# Nanobody variants against a cell filamentation protein

The target is a cell filamentation protein from Actinomycetota, or possibly one domain of it.

Target sequence: MTANPFQEPEGATPLSPEYVKGLMPTWVATRADLNAVEQENIARAIAWASANRGLSSLPSLMAERSIKMLHARMFADVWKWAGRYRQHDTNMGTNWPYISGQVRDLLEDVLVQVSDIENLPWSADELAVRFHHRLVVIHPFPNGNGRHSRLAADLLVQALGMPAFAWGSENLNRPGEARRAYLDALRTADNSYDYRPLTEFARS

Starting nanobody, numbered sequentially along the chain: EVQLVESGGGLVQPGRSLTLSCAASGFTFSDASMGWYRQAPGKQRELVAAIGTRGAYYADSVKGRFTISRDNAKNSIYLQMNSLRPEDTALYYCAASLDDDDFAYWGQGTQVTVSS

Co-folded model of the target and the binder:
Amino acid sequence: MTANPFQEPEGATPLSPEYVKGLMPTWVATRADLNAVEQENIARAIAWASANRGLSSLPSLMAERSIKMLHARMFADVWKWAGRYRQHDTNMGTNWPYISGQVRDLLEDVLVQVSDIENLPWSADELAVRFHHRLVVIHPFPNGNGRHSRLAADLLVQALGMPAFAWGSENLNRPGEARRAYLDALRTADNSYDYRPLTEFARS
Amino acid sequence: EVQLVESGGGLVQPGRSLTLSCAASGFTFSDASMGWYRQAPGKQRELVAAIGTRGAYYADSVKGRFTISRDNAKNSIYLQMNSLRPEDTALYYCAASLDDDDFAYWGQGTQVTVSS
């Protein structure tokens, strides 16, 4: 079986050979080529999500179909598996047969949290950042989970009446100080349940 | 119509082995996730093992003893159950997930009884 021909950045989950076979553009040969085609697809997905009234209402956004559709729109020009949950375990994320149930539980939890927000010690920003983090922990897709969860959280926080996050105002898919700060903030949330660094990063 | 037909259940002594089979029809088998669930009397149904297009998952209670496999040419999955214990006694169900959804399609079940 062919190994993944693309070098992955630090902290990324390597694609299995079966998922690498799902690459659609035949001219893509390098990591730089891949980043460029994904970046263009994601830009179109952001424009689509901003214009889609079905994603502006909280109940519609917090539907499992919408979460999968968002990933599909981000990656469908690049990957045959866009919008489909992974069917294997990695060194990260929940065991793959539980993905759908855990995503549904997360979405229901968010709806309850929003309905009870005056009794929570969280801002709308922190609520959306907590949603982002749980989605990262579930890790539903073969790849693109970081970019997908950040966009989903942007849509959520906008549905709560706040501006979209900036996420450090940098491309987090590339090595650098912003990516390291993001990963450190994720580890703080993982280890200490302290979401302040991640929330501050999301607005930076 | 989706159909899942289990076979291979029976009565066995502790420490022995059994192989369960599930023949599937009515969907594109090679794209589906397949699984084995079991339900003991008075207990909730639990996932035992699952197999996707590349990988397998096992519940902690069966790791090292059970092996799931698939044969896409025969539209079938199998569960090799070794070192059987009385607590493995249950009705075993084949299940399928067709479009990344939960396992929504189920067979009728095959009984496995482990008793001396």

All structures and binding outcomes here are computed, and none has been measured.

## A50->D

Q: In the binder's CDR2, A50 rests against target W96 and P97. Is A50->D predicted to be deleterious to binding?

A: Yes, deleterious, so the starting design remains the baseline. No reliable pose emerges, perhaps because burying a charge against these two rings is costly.

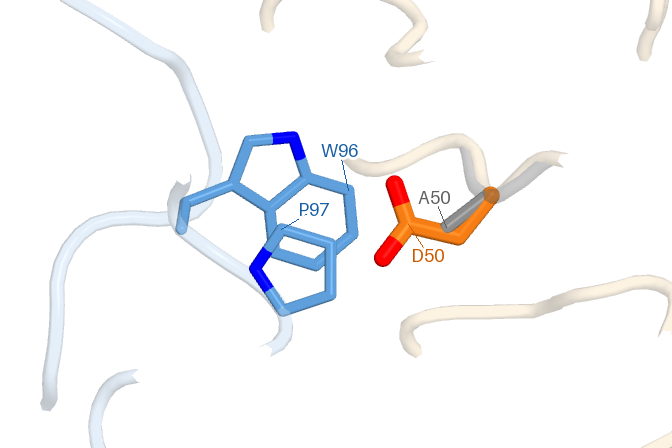
A50->D overlaid on the earlier pose near target W96 and P97, with the old side chain gray, the new one orange and target residues blue. Only one of the repeated predictions is pictured each time, with dashes for its possible hydrogen bonds; the text counts only contacts that most of the models share.

## T53->P

Q: CDR2 residue T53 makes a backbone hydrogen bond to target Q87. Is T53->P expected to be affinity-enhancing or affinity-reducing?

A: Expected to be reducing. The variant's placement is uncertain, but proline restricts the backbone and lacks an amide hydrogen, either of which could disrupt that bond.

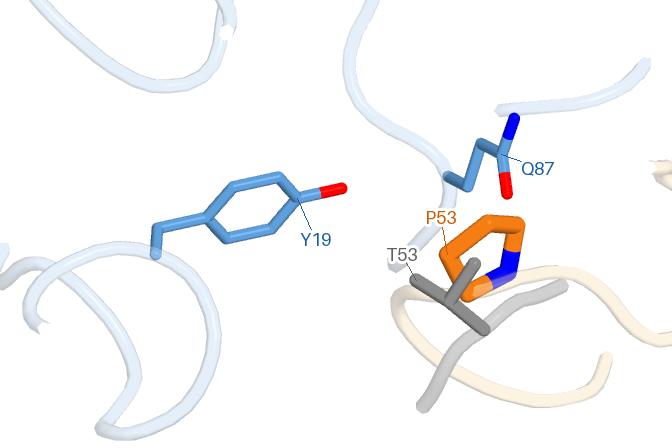
T53->P overlaid on the earlier pose, with target Y19 and Q87.

## D100->E

Q: In CDR3, D100 lies against target R84 and Y85 and hydrogen-bonds to the Y85 backbone. Does D100->E give the target a stronger predicted partner than the baseline?

A: No, a weaker one, without a dependable pose. Since the charge is unchanged, the extra length probably fits poorly.

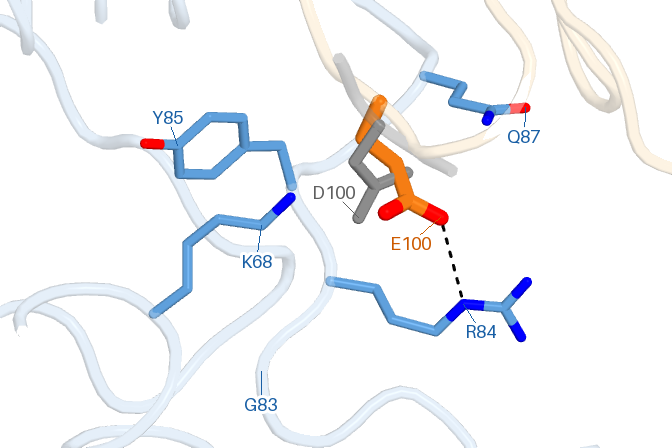
D100->E beside target K68, R84, Y85 and Q87.

## D100->Y

Q: Tyrosine puts a ring where binder D100 meets target R84 and Y85. Is the D100->Y variant predicted to bind worse than the baseline?

A: Yes, worse. Its contacts are unresolved, though tyrosine may be too large to reproduce aspartate's bond to the target backbone.

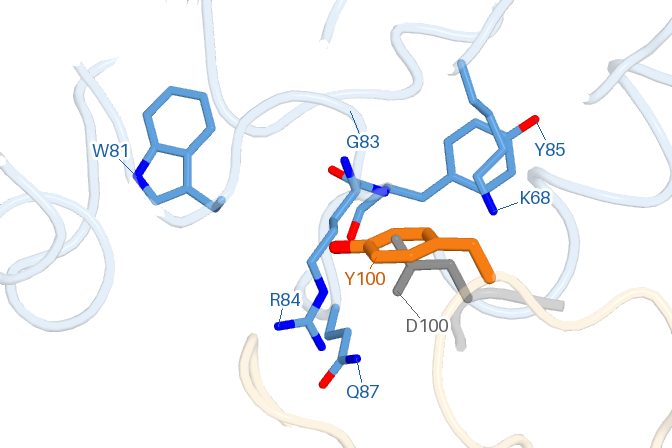
D100->Y overlaid on the earlier pose, with target W81, R84 and Y85.

## I51->L

Q: CDR2 residue I51 only grazes target W96. Assess whether I51->L damages predicted binding.

A: It does; modelled binding suffers, and no clear pose results. So marginal a contact does not explain the loss.

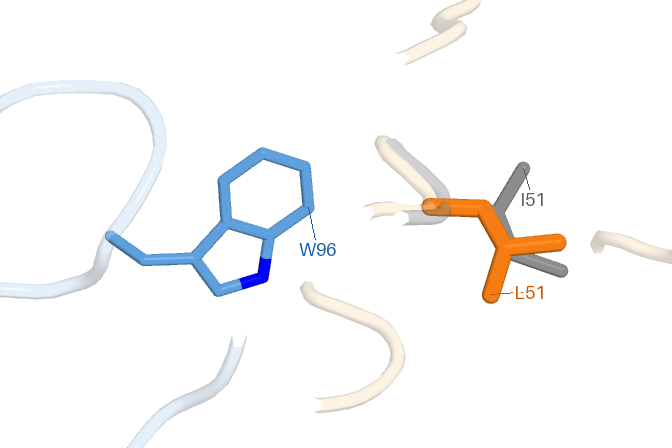
I51->L overlaid on the earlier pose, with target W96.

## R54->G/D100->N

Q: CDR2 residue R54 leans on target E18, while binder D100 engages target R84 and Y85. Is R54->G/D100->N predicted to be deleterious to binding?

A: No; it is predicted to be advantageous and becomes the baseline. G54 lightly brushes target Q87 and H88. N100 keeps the packing and backbone bond with target Y85, adding packing and a hydrogen bond with Q87. An amide that both donates and accepts may suit this site, or glycine may relax CDR2, but neither replacement can be credited alone.

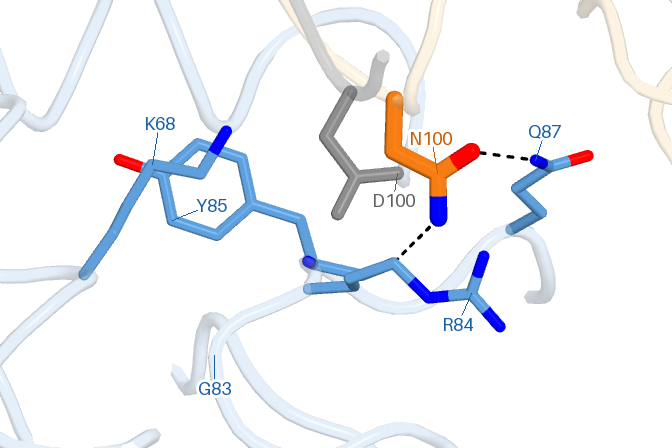
D100->N beside target R84, Y85 and Q87.

## D102->T

Q: CDR3 residue D102 makes a backbone hydrogen bond to target S100 and a salt bridge with R104. Is D102->T expected to enhance or reduce affinity?

A: Expected to do neither, so D102 stays. T102 hydrogen-bonds to both target residues, which plausibly offsets the lost salt bridge.

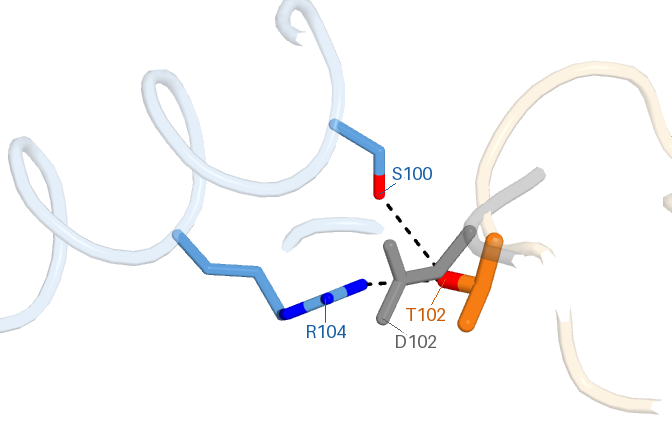
D102->T beside target S100 and R104.

## N100->P

Q: Binder N100 hydrogen-bonds to target Q87 and the Y85 backbone. Could you check whether N100->P gives the target a stronger predicted partner?

A: It gives a weaker one, with no trustworthy pose. Proline has no polar side chain for those bonds and may also distort CDR3.

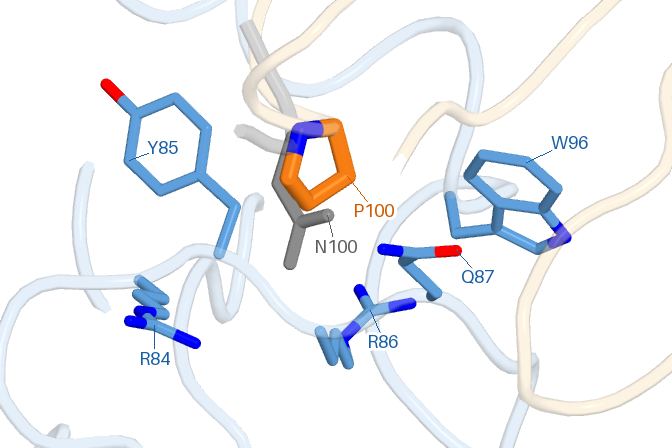
N100->P beside target R84, Y85 and Q87.

## A50->Y

Q: Binder A50 sets its methyl group against target W96 and P97. Is the A50->Y variant predicted to bind worse than the baseline?

A: Yes, far worse, and it cannot be placed with confidence. Together with the aspartate result, this suggests a snug space suited to a small nonpolar group.

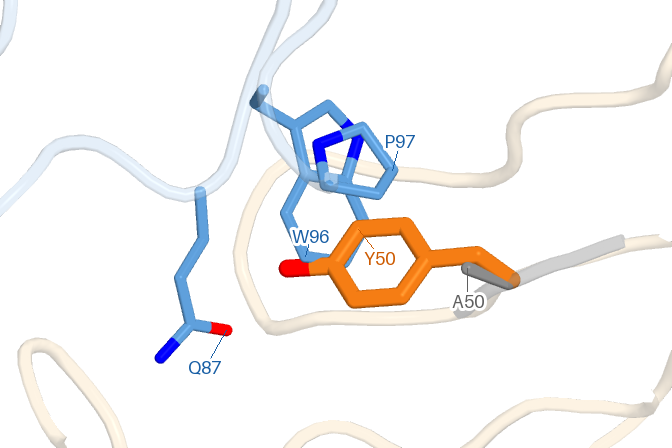
A50->Y overlaid on the earlier pose, with target Q87, W96 and P97.

## T53->H

Q: Binder T53 still has its backbone hydrogen bond to target Q87. Assess whether T53->H damages predicted binding.

A: It doesn't; modelled binding improves, and H53 joins the baseline. Histidine preserves the bond and nestles against target E18, Y19 and Q87, so its ring probably covers surface that threonine leaves open. Meanwhile, binder N100 trades its Q87 contacts for packing against target R84 and a backbone hydrogen bond to K68.

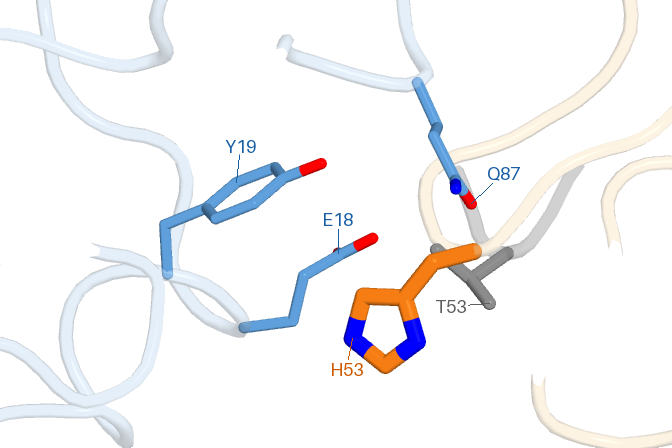
T53->H beside target E18, Y19 and Q87.

## F103->V

Q: CDR3 residue F103 only just reaches target P97. Is F103->V predicted to be deleterious to binding?

A: Yes, deleterious. V103 has no consistent target contact. Binder S33 exchanges its hydrogen bond to target Q87 for packing, and binder N100 shifts from target K68 and R84 toward Q87 and the R86 backbone. Phenylalanine may therefore help by bracing the binder's loops.

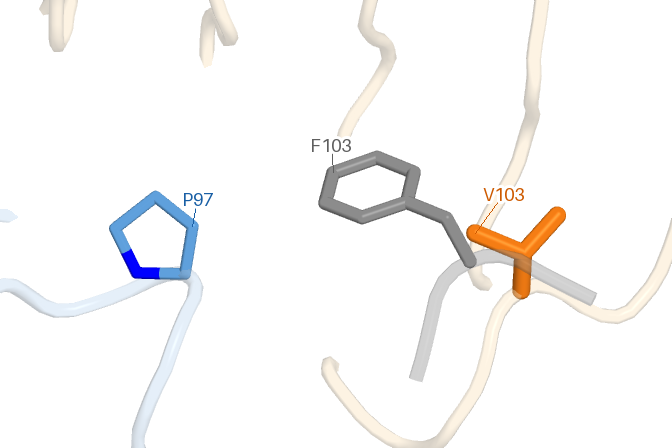
F103->V beside target P97.

## G52->Q

Q: CDR2 residue G52 skims target Q87 and W96. Is G52->Q expected to be affinity-enhancing or affinity-reducing?

A: Expected to be strongly reducing. The model settles on no reliable arrangement. There may be no room for a side chain, or the loop may need glycine's backbone freedom.

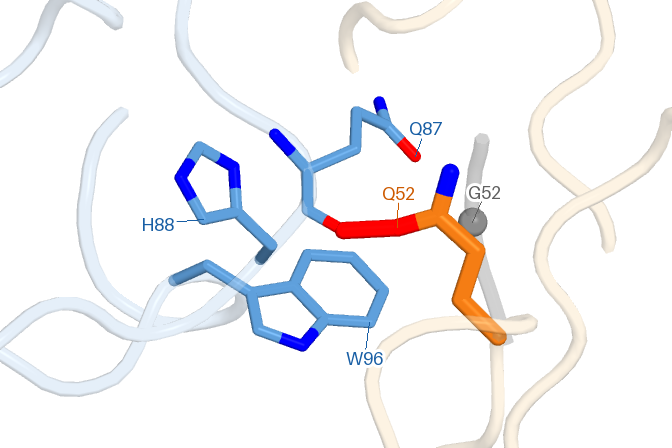
G52->Q beside target Q87, H88 and W96.

## D101->W

Q: CDR3 residue D101 forms a salt bridge with target K68 but sits near the negatively charged E64. Does D101->W give the target a stronger predicted partner?

A: No, a far weaker one, whose contacts cannot be assigned. A bulky, uncharged ring system probably suits this charged patch poorly.

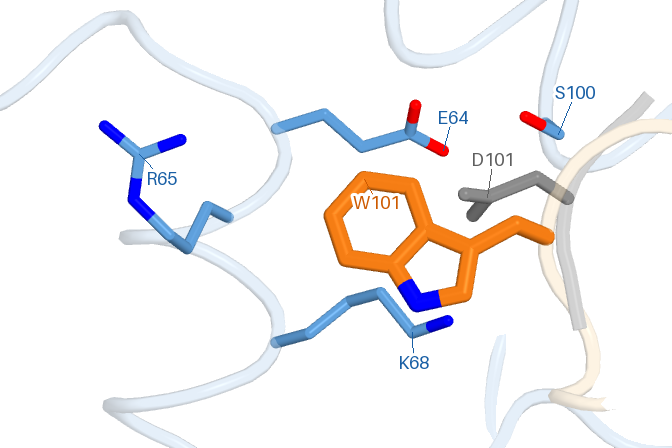
D101->W beside target E64, R65 and K68.

## D101->R

Q: Arginine reverses the charge of binder D101, which pairs with target K68 close to E64. Is the D101->R variant predicted to bind worse than the baseline?

A: No, it's predicted to be far better and becomes the baseline. R101 lies against target E64 and forms a salt bridge with it. Turning repulsion into attraction apparently outweighs giving up the K68 bridge, approaching the positive target R104, and losing binder S33's hydrogen bond to target Q87.

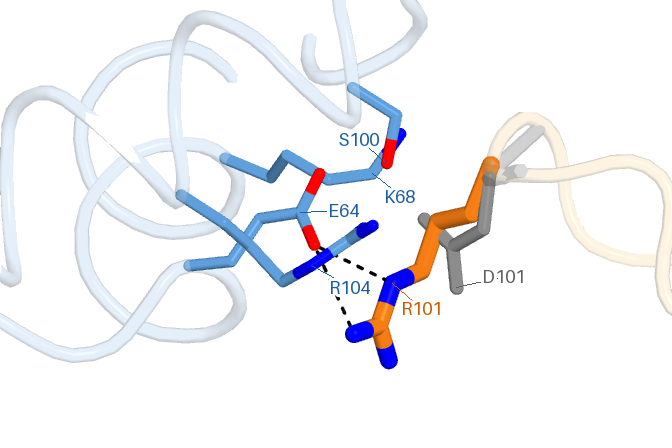
D101->R beside target E64, K68 and R104.

## Y57->A/N100->W

Q: CDR2 residue Y57 spans target N95 through Y98 and hydrogen-bonds to Y98. Binder N100 rests on target R84 and Y85, bonding to K68 and the Y85 backbone. Assess whether Y57->A/N100->W damages predicted binding.

A: It does; modelled binding suffers greatly, leaving no credible pose. Lost aromatic packing at 57 and crowding at 100 could both contribute, but this pair cannot separate them.

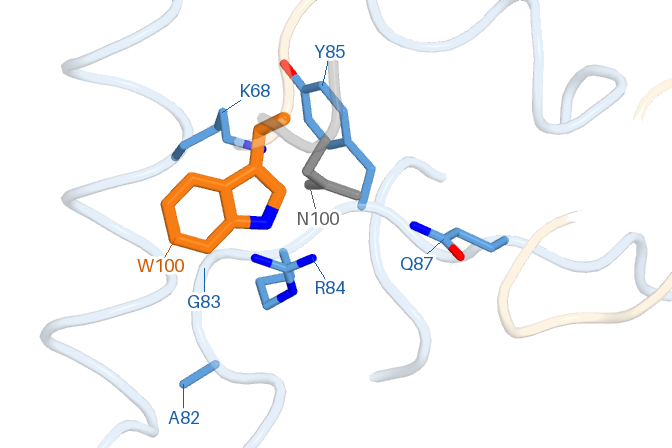
N100->W overlaid on the earlier pose, with target K68, R84 and Y85.

## G52->A/D99->K

Q: Binder G52 makes glancing contact with target Q87 and W96, as CDR3 residue D99 does with target K68. Is G52->A/D99->K predicted to be deleterious to binding?

A: Yes, severely, and the pose is uncertain. Alanine might crowd the CDR2 turn, or lysine might repel target K68. Neither effect is isolated.

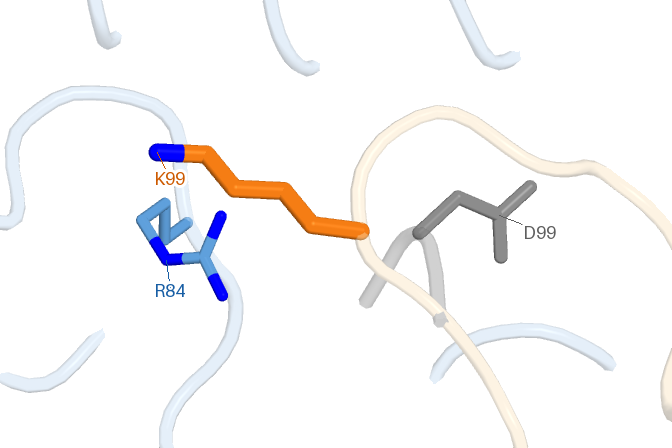
D99->K overlaid on the earlier pose, with target R84.

## N100->W

Q: Binder N100 contacts target K68, R84 and Y85. Is N100->W alone expected to enhance or reduce affinity?

A: Expected to reduce it sharply. No firm pose emerges, but the outcome fits a site that prefers short polar groups. This replacement could account for the Y57->A/N100->W result by itself, leaving the effect of Y57->A unknown.

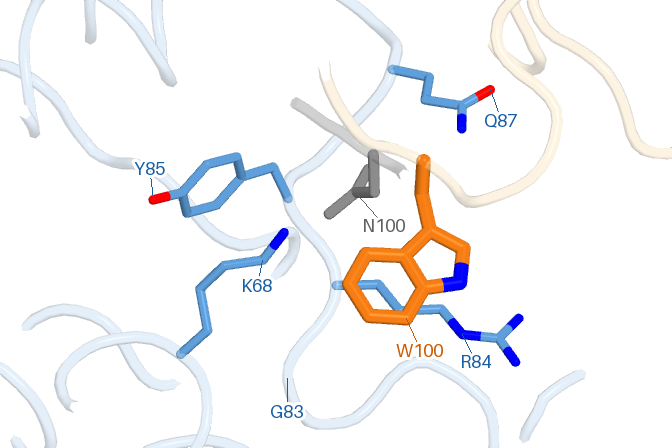
N100->W beside target K68, R84 and Y85.

## D31->N

Q: CDR1 residue D31 scarcely contacts target R84. Could you check whether D31->N gives the target a stronger predicted partner?

A: It gives an equivalent one, so D31 stays. N31 meets R84 just as lightly, suggesting that this peripheral charge matters little.

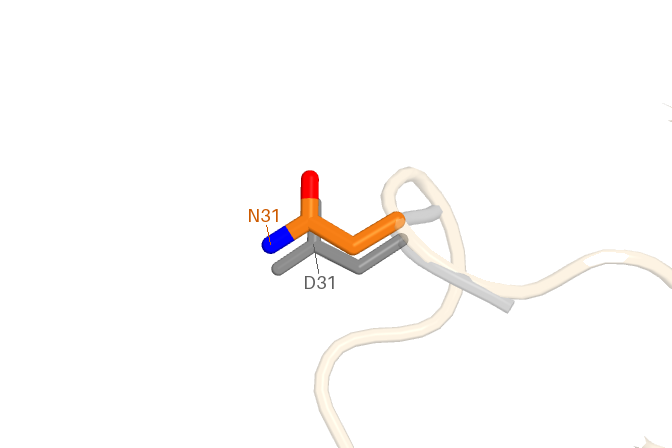
D31->N, with no target residue close enough to draw.

## The resulting design and what the target wants

The best design carries T53->H/R54->G/D100->N/D101->R. It has a confidently modelled interface and is predicted to bind far better than the start.

Final sequence: EVQLVESGGGLVQPGRSLTLSCAASGFTFSDASMGWYRQAPGKQRELVAAIGHGGAYYADSVKGRFTISRDNAKNSIYLQMNSLRPEDTALYYCAASLDNRDFAYWGQGTQVTVSS

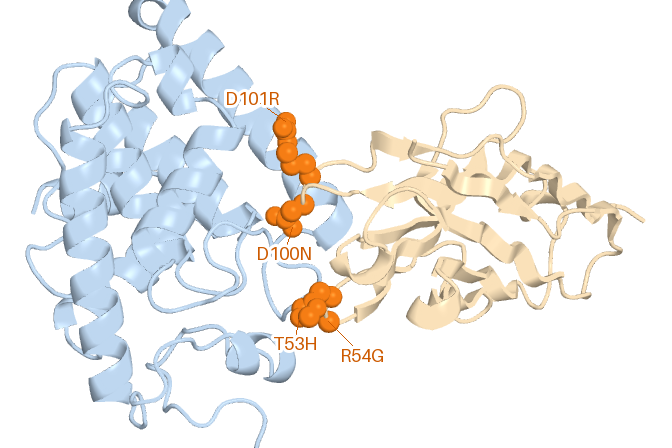
The final complex, with the target pale blue, the binder pale orange and side chains that differ from the start as orange spheres.

Around target W96, P97 and Y98, the modelled interface rests on packing by binder S33, framework L47, A50 and Y57. The predictions favor a small nonpolar residue at 50 and retaining I51 and G52. At 53 they favor histidine, which covers target E18, Y19 and Q87 while keeping backbone hydrogen bonding.

In CDR3, they favor a short polar side chain at 100 for the target's Y85 backbone, arginine at 101 for target E64, and aspartate or threonine at 102 for target R104. The gain from G54 and N100 is seen only for the pair.

The predictions argue against charge or bulk at binder position 50, proline at 53 or 100, longer or aromatic side chains at 100, and tryptophan at 101. They also discourage treating lightly contacting residues as free to change, since replacements at I51, G52 and F103 each cost predicted binding.